User: The site I am looking at features a tryptophan on one of the target's helices. The target is the dihydroorotate dehydrogenase electron transfer subunit from Ignicoccus, and the design is an 89-residue minibinder.

Target sequence: MFNFKVKEVLRAKRLNKNTYHLYVRWDEKPPVGTFFMVWLPGFEAIPLSVSGWYRGAVRFTIQVRGPTTKALFWATKVGLMGPLGREAPPPLGKPTLVAGGIGIAPLLYMYEEWGGTLLYGGRSAKDLIPVEGAIISTDDGSKGKKGTVLDLLEEVGAKRDIYACGPPAMLKALGQMSREKDLRGYGSTETMVKCGMGICGACAISKRLLCKEPWIPLREI

Starting binder: SKERANKILRKVLKNVKKGIKELKDFLEAERFDSDELFDLIEDLMDQYYETEENEDEADKDLVEELEKDFKKVRKLIKKVLKKWAKQKQ

The two are predicted to dock like this:
């Protein structure tokens, strides 16, 4: 049984052609690394990472992909179920944050809360959102370093706690690096989450349910 | 520049007013195509983006008119989406 609370949408701010921030009333600051199921009546509920907290509002960062994400931009009220998952293990020192594409969303919240070094990669400059202080890569070289965010990580020299979110291939490579170099870190993928309560198993990776443990040690990936 | 921002936002204003008329047409129609609706919704998102990109440099009165029209857009989209959801059933 899903328990959605109807909440006021305070603002939608378009960041580029593909991406916007959505600010929704929520009185309690969500733990870092958690997500919500977000529901607009008439559409399927979708999982959205918390990308920030601002003046009694939870912020989501949403990629425009289809009818639901197009409609959410204009919504005045939405249903929220959450926060879901578990707080990401806090870093021992200043973390290295590795974002691929829309994986920037949960890492924005981490960056705001913990600071550190933020490495942010995408296909092209037009696909990126503005993030002050981020070190940028683009596959086509249109902004920052031409290459992947993993190329940036090699240049910076990965240290201490790595928190990564992005495409499965990126996480897989980081898992191997974590094992080979004995590096502490956590990763989260954009895996389909259906129930958000650990029942349906659609979010399973290895022996873990992402709706319960969205941040998995990199060495286990 | 202010002149460039105003030129862009006057075009946006024209497009938004056309979009409002199209949303009202969806509300009056017996049935309508989902792809046409969501194409219009996305176009209005683009017009909103152009507004935010230029509002700091543009005339205050022009920005205020656009803000008023976008409030109207939001209300109309809510009504059209409710109608769309019923037709889908």
């Amino acid at each position: 049984m899903f328990n959605f609370k109807v909440k006021e949408v305070l603002r939608a701010k378009r960041l580029n052609k593909n991406t916007y921030h959505l600010y929704v009333r929520w009185d309690e600051k969500p733990p870092v690394g958690t997500f919500f199921m977000v529901w607009l009546p008439g559409f399927e509920a979708i999982p959205l990472s918390v990308s920030g907290w601002y003046r009694g509002a939870v912020r989501f960062t949403i990629q425009v992909r289809g009818p639901t994400t197009k409609a959410l931009f204009w919504a005045t009220k939405v249903g929220l179920m959450g926060p879901l998952g578990r707080e990401a293990p806090p870093p021992l020192g200043k973390p290295t944050l590795v974002a691929g594409g829309i994986g920037i969303a949960p890492l924005l919240y981490m960056y705001e809360e913990w600071g550190g070094t933020l490495l942010y990669g995408g296909r092209s400059a037009k696909d990126l959102i503005p993030v002050e202080g981020a070190i940028i890569s683009t596959d086509d070289g249109s902004k920052g370093k031409k290459g992947t965010v993993l190329d940036l990580l090699e240049e910076v020299g990965a240290k201490r706690d790595i928190y990564a979110c992005g495409p499965p291939a990126m996480l897989k490579a980081l898992g191997q690096m974590s094992r080979e170099k004995d590096l502490r870190g956590y990763g989260s993928t954009e895996t389909m989450v259906k129930c958000g309560m650990g029942i349906c198993g659609a979010c399973a990776i290895s022996k873990r349910l992402l709706c319960k443990e969205p941040w998995i040690p990199l060495r286990e990936i | 520049s202010k002149e460039r921002a105003n030129k862009i936002l006057r075009k946006v204003l024209k497009n938004v007013k056309k979009g409002i008329k199209e949303l009202k047409d969806f509300l009056e129609a017996e049935r309508f195509d989902s792809d046409e609706l969501f194409d219009l919704i996305e176009d209005l998102m683009d017009q909103y983006y152009e507004t935010e990109e230029n509002e700091d440099e543009a005339d205050k009165d022009l920005v205020e008119e656009l803000e008023k029209d976008f409030k109207k857009v939001r209300k109309l989209i809510k009504k059209v989406l409710k109608k769309w959801a019923k037709q889908k059933q």

How do they meet?

Model: That tryptophan is the target's W74, and side chains from the binder's second and third helices surround it. The binder also reaches target K70 and F73 on the same helix, R14 on a strand and F43 in a loop. All structures and changes in binding here are computed, with no measurement to confirm them. Each variant is compared with the parent sequence, meaning the best design up to that point.

User: What does F38D do to the binder?

Model: It is predicted to bind far worse. F38, in the second helix, rests against target F43, P67 and K70, whereas the aspartate variant cannot be placed reliably on the target. A short, charged side chain probably cannot substitute for a ring on this largely nonpolar patch.

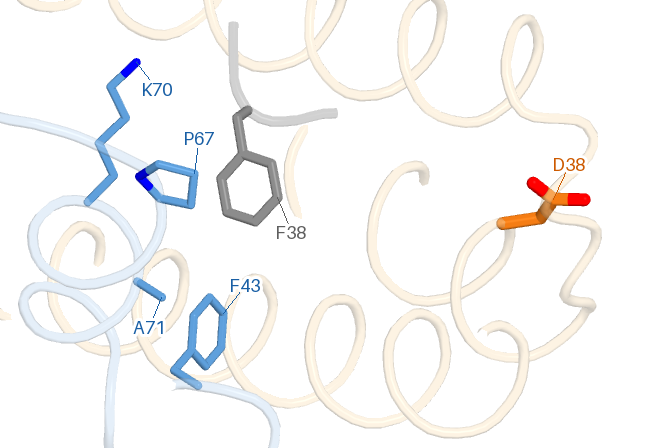
F38D, overlaid on the parent's pose near target F43, P67 and K70, with the old side chain gray, the new one orange and target residues blue. Here and below, any dashes link polar atoms that lie close in one sampled model; the text counts only contacts that most of the models share.

User: What about R74M/K78R, in the third helix?

Model: The pair is expected to reduce affinity sharply, and no trustworthy bound arrangement emerges. Binder R74 lies against target W74 and T76 and hydrogen bonds to the backbone of F73 and W74, while K78 only grazes T76. Methionine cannot donate those bonds, which makes it the likelier cause, although the replacements are not tested separately.

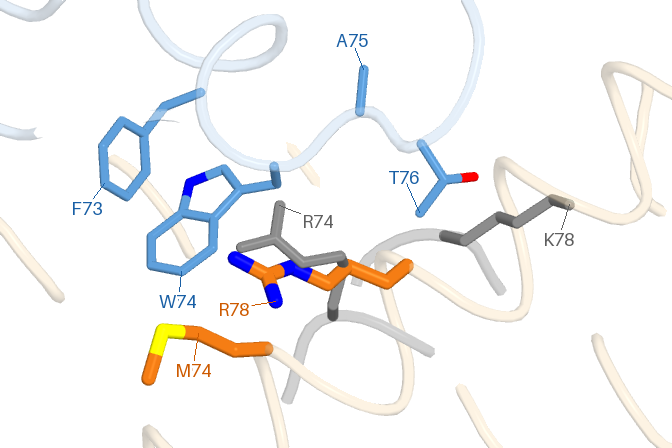
R74M/K78R beside target F73, W74 and T76.

User: And M45E/E52I?

Model: This variant is much less likely to bind, by the model, and its position on the target is uncertain. M45 sits mid-interface in the second helix, touching target R14, Y20, K70, F73 and W74. E52 merely skims the strand from R11 to R14. Burying a charge among aromatic rings could be costly, though the isoleucine may contribute too.

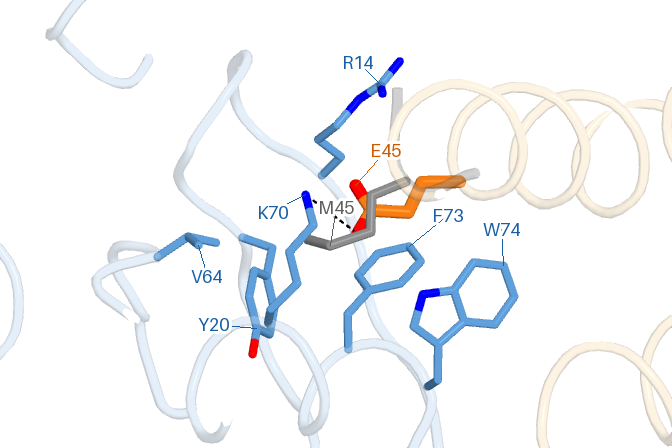
M45E among target R14, Y20, K70, F73 and W74.

User: How does I41Q/R74F fare?

Model: It is greatly inferior by the score, with no dependable complex. Binder I41 contacts target K70, and its backbone hydrogen bonds to W74. Glutamine brings a polar group into that nonpolar contact, while phenylalanine removes the hydrogen bonding of binder R74. Either could be responsible.

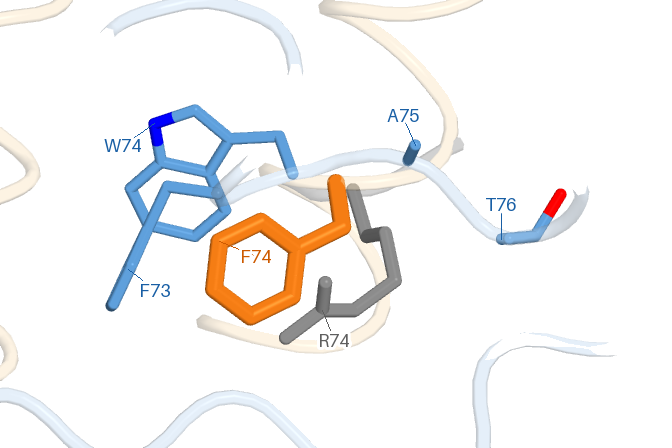
R74F, overlaid on the parent's pose, near target F73, W74 and T76.

User: What happens with I41L?

Model: Leucine is predicted to bind better. It keeps the backbone hydrogen bond to target W74, and its side chain now meets A71 and W74 instead of K70. Moving the branch farther from the backbone seems to suit the space beside the tryptophan, even though binder R74 loses its bond to the W74 backbone. I41L enters the parent sequence.

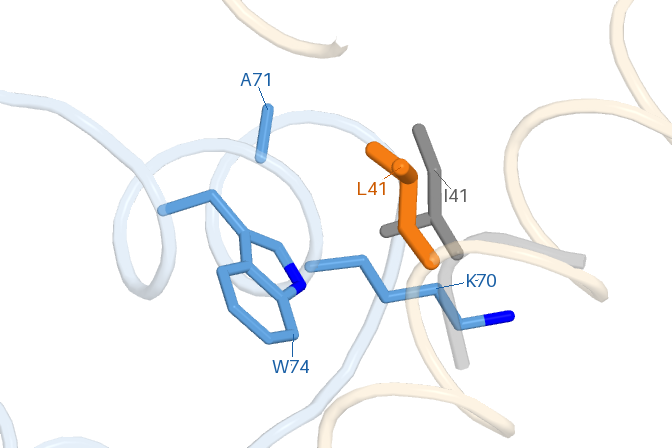
I41L next to target K70, A71 and W74.

User: What is the effect of M45V/L81W?

Model: A large loss of affinity is expected, and the model finds no convincing placement. Valine is probably too short to span target R14, Y20, F73 and W74 as methionine does. Tryptophan may also crowd the spot where L81, in the third helix, meets target F43 and A71. Their effects cannot be separated.

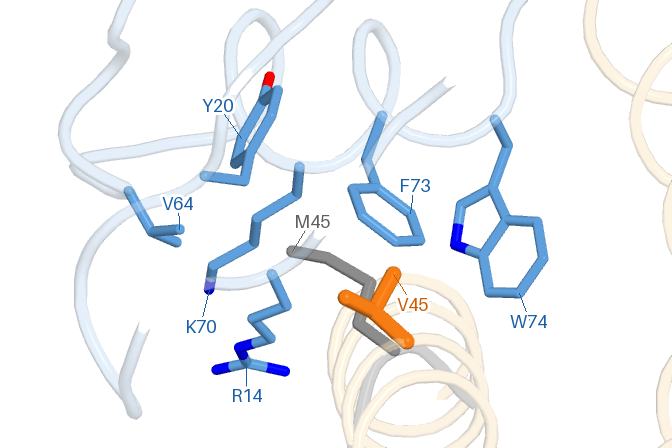
M45V, overlaid on the parent's pose, with target R14, Y20, F73 and W74.

User: And the single replacement V73W?

Model: By the model, binding becomes far less likely. Binder V73 lies against target W74, and with tryptophan there the complex has no well-defined geometry. The likely explanation is that the space around the target's ring cannot take such a bulky neighbor.

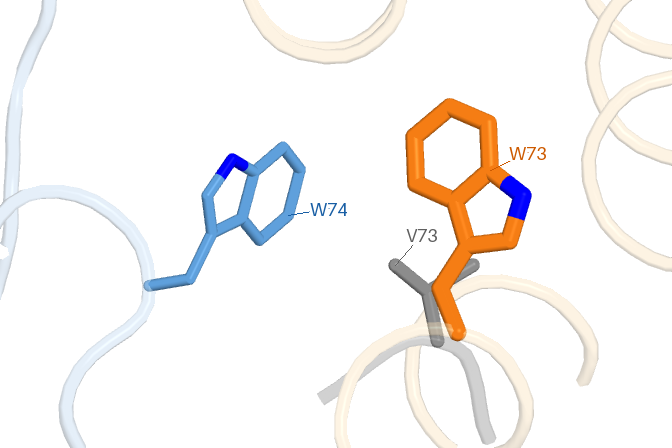
V73W beside target W74.

User: How does Y48F/K78E compare?

Model: It is superior by the score, so both replacements are carried forward. Binder F48 leans on target F73 as the tyrosine does, and E78, like the lysine, just brushes T76. Elsewhere, binder D46 gains a salt bridge to target K17. Dropping a hydroxyl may suit the nonpolar contact, but the nearly unchanged contacts at the edited positions leave the cause unclear.

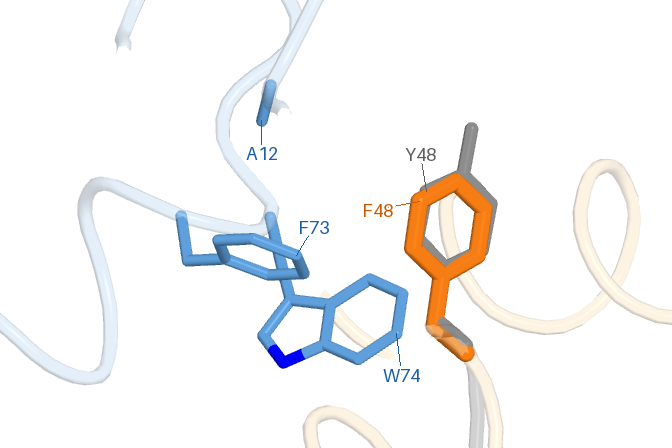
Y48F near target A12, F73 and W74.

User: What about F48V/A85R?

Model: These are expected to enhance affinity, and both join the parent sequence. Binder V48 retains the contact with target F73 and adds W74, so an aromatic ring appears unnecessary here. Late in the third helix, A85 hardly reaches target G42, whereas the longer arginine lies along P41 and G42. Both positions gain contact, and neither can take the credit alone.

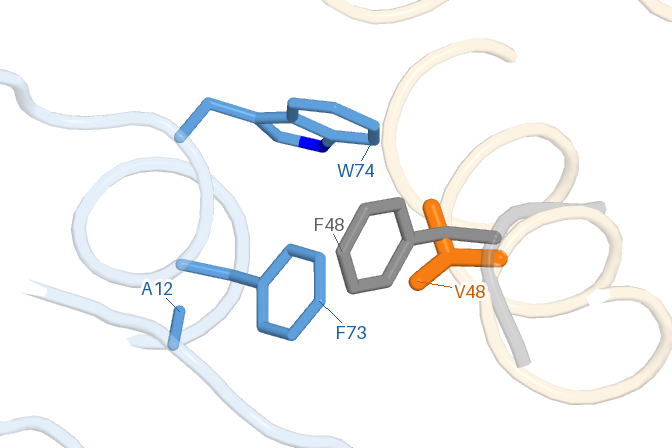
F48V near target A12, F73 and W74.

User: What does Y49G/V73I do?

Model: It is predicted to bind about as well, and the parent sequence stays. Binder Y49 covers target R14 and N16, while glycine keeps only a faint touch on R14. I73 contacts target W74 just as valine does. The tyrosine may be dispensable, or the isoleucine may offset its loss.

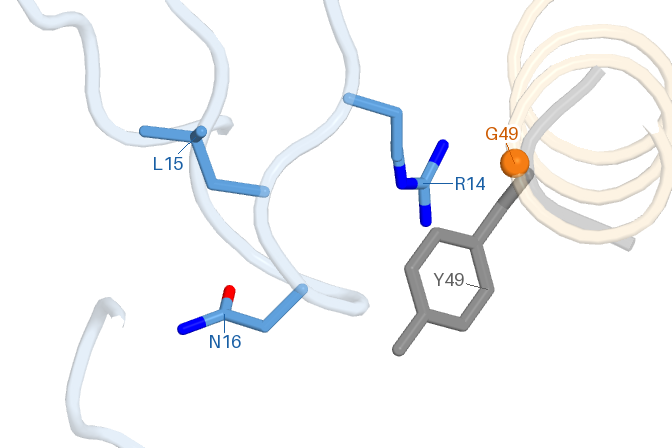
Y49G beside target R14, L15 and N16.

User: And R10K/F70Y?

Model: The two designs are about level by the score, so neither replacement is kept. Position 10, in the binder's first helix, has no lasting target contact with either side chain. In the third helix, Y70 sits more fully against target W74 than F70 does, but that extra contact brings no evident benefit.

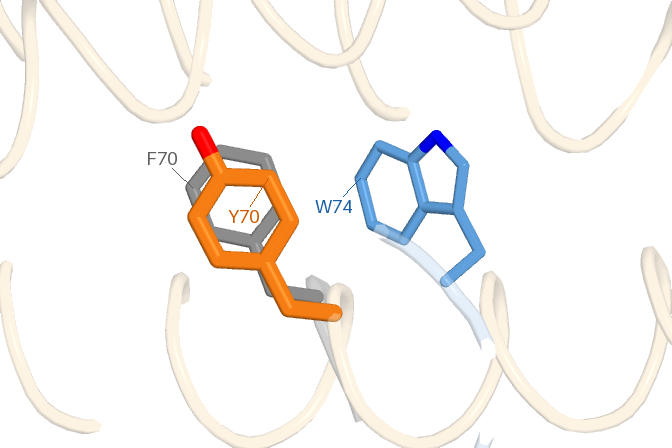
F70Y next to target W74.

User: What is the prediction for E42S/L44W?

Model: It is predicted to bind much worse. Binder E42 lies against target K70 and forms a salt bridge with it, which serine reduces to a hydrogen bond. W44 still touches target W74, as L44 does, but the backbone bond from binder L41 to W74 disappears. A new contact between binder E78 and target T76 does not compensate. Lost charge pairing and crowding of the tryptophan are both plausible causes.

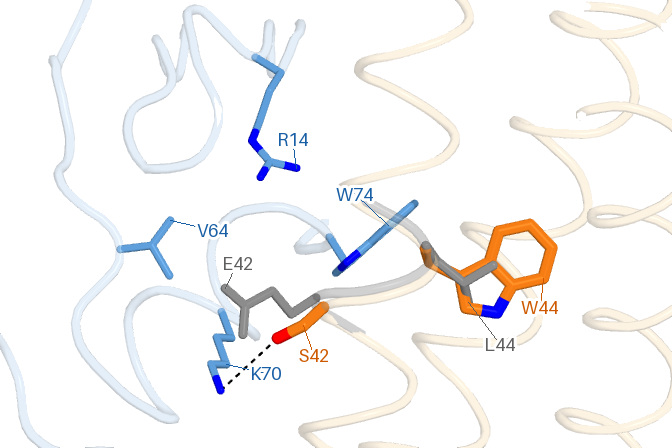
E42S/L44W with target R14, K70 and W74.

User: How about M45Y/K88Y?

Model: This variant is far inferior by the score. Binder Y45 reaches target K17 and V64 and hydrogen bonds to the T19 backbone, but gives up the contact with W74 and the backbone bond to R14. Binder L41 also loses its bond to W74. Near the binder's C-terminus, K88 hydrogen bonds to the target's G42 backbone, whereas Y88 makes no persistent contact. The new interactions apparently do not make up for those lost.

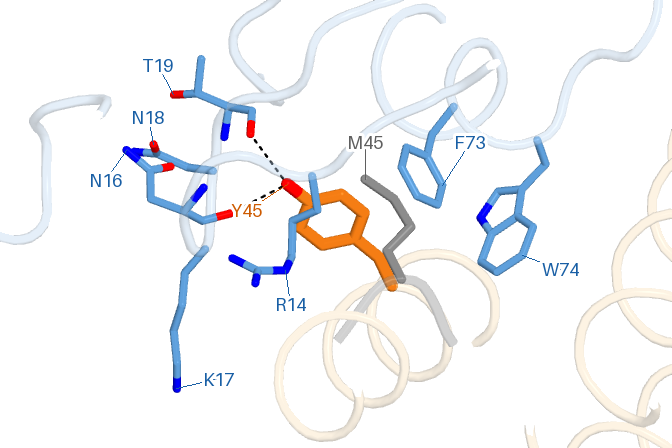
M45Y with target R14, K17, T19, F73 and W74.

User: What follows from D46Y/E52Q?

Model: Affinity is expected to fall. Binder D46 forms a salt bridge with target R14, while tyrosine only grazes R14 and K17. Q52 gains a hydrogen bond to the R14 backbone. Both replacements remove negative charge beside a basic stretch of the target, which may outweigh that new bond.

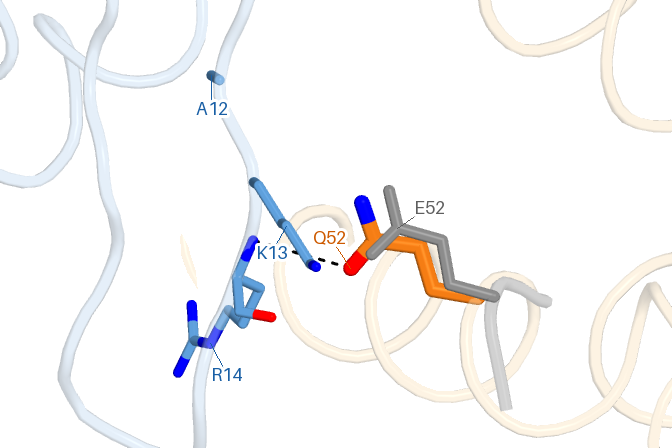
E52Q beside target A12, K13 and R14.

User: And E52K/R85K?

Model: The model makes this one less likely to bind. Binder E52 lightly touches target A12, K13 and R14, and lysine loses that touch, perhaps through charge repulsion. Binder K85 keeps the contacts with target P41 and G42 and adds a hydrogen bond to the P41 backbone. That points toward E52K as the cause without isolating it.

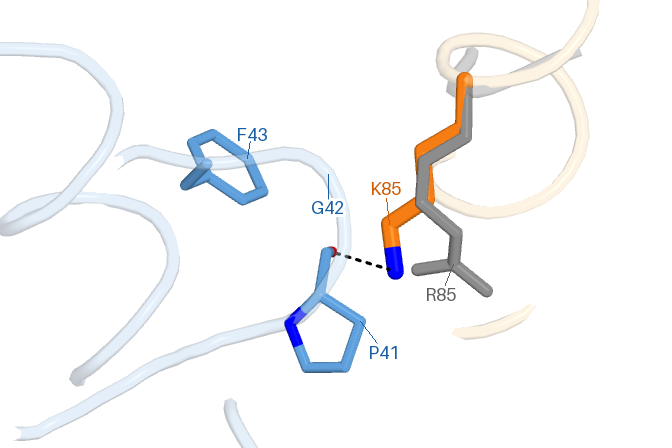
R85K against target P41, G42 and F43.

User: What does E30P do?

Model: It is predicted to bind worse. Position 30 is in a binder loop, and neither side chain maintains contact with the target, so the contacts do not explain the result. Proline might restrict the loop and shift the helices, but that is conjecture.

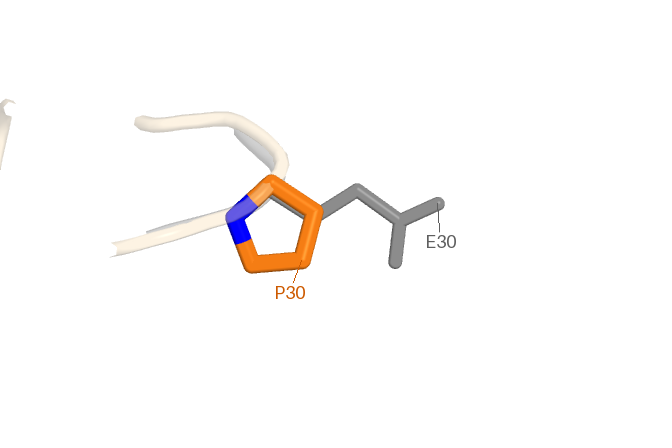
E30P, with no target residue close enough to be drawn.

User: What about M45L/V73A?

Model: This pair is inferior by the score. Binder L45 keeps the backbone bond to target R14 and the contacts with R14, F73 and W74, but trades Y20 for K70. Binder A73 no longer holds against W74, and L41 loses its backbone bond to that residue. A looser enclosure of the tryptophan may be the reason, with either replacement contributing.

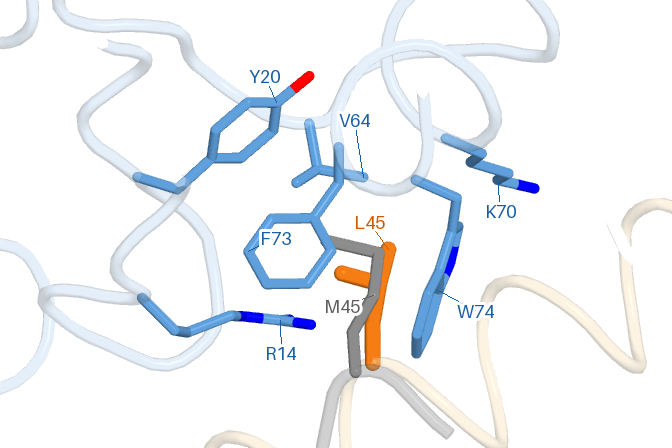
M45L among target R14, Y20, K70, F73 and W74.

User: Which design is best overall?

Model: The one carrying I41L/Y48V/K78E/A85R. It is predicted to bind far better than the starting design, and its interface is modelled with confidence.

Final binder: SKERANKILRKVLKNVKKGIKELKDFLEAERFDSDELFDLLEDLMDQVYETEENEDEADKDLVEELEKDFKKVRKLIEKVLKKWRKQKQ

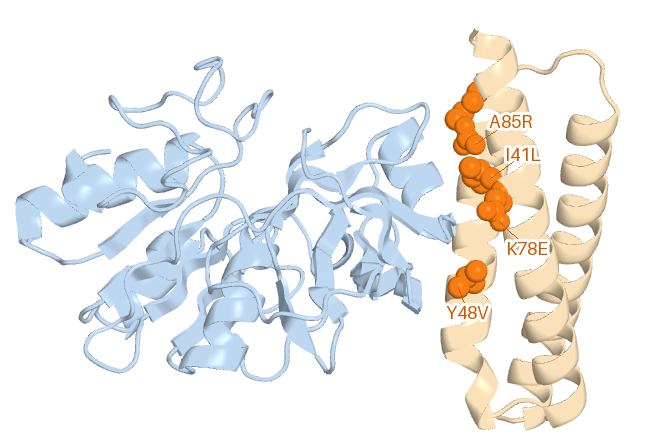
The whole final complex, with the target pale blue, the binder pale orange and side chains that differ from the start shown as orange spheres.

User: So what does this target want from a binder?

Model: The predictions favor a close, mostly aliphatic enclosure of target W74, formed by binder L41, L44, M45, V48, V73 and I77. Leucine is preferred over isoleucine at 41, valine suffices at 48, and valine or isoleucine fits at 73. Flexible methionine appears best suited to 45, where it links the target's helix to R14 and Y20. Every variant replacing it fares worse, although each carries a second change.

Around that core, the predictions favor an aromatic F38 against target F43 and P67, acidic E42 and D46 opposite target K70 and R14, and binder R74 donating hydrogen bonds to the backbone of target F73 and W74. Binder W84, R85 and K88 extend the interface over the target loop from P41 to F43. Binder positions 49 and 70 look more tolerant.

The model disfavors aspartate at binder position 38, tryptophan at 73 and proline at 30. Paired replacements also suggest avoiding polar or oversized side chains in the enclosure, and keeping the negative charge that faces the target's basic residues.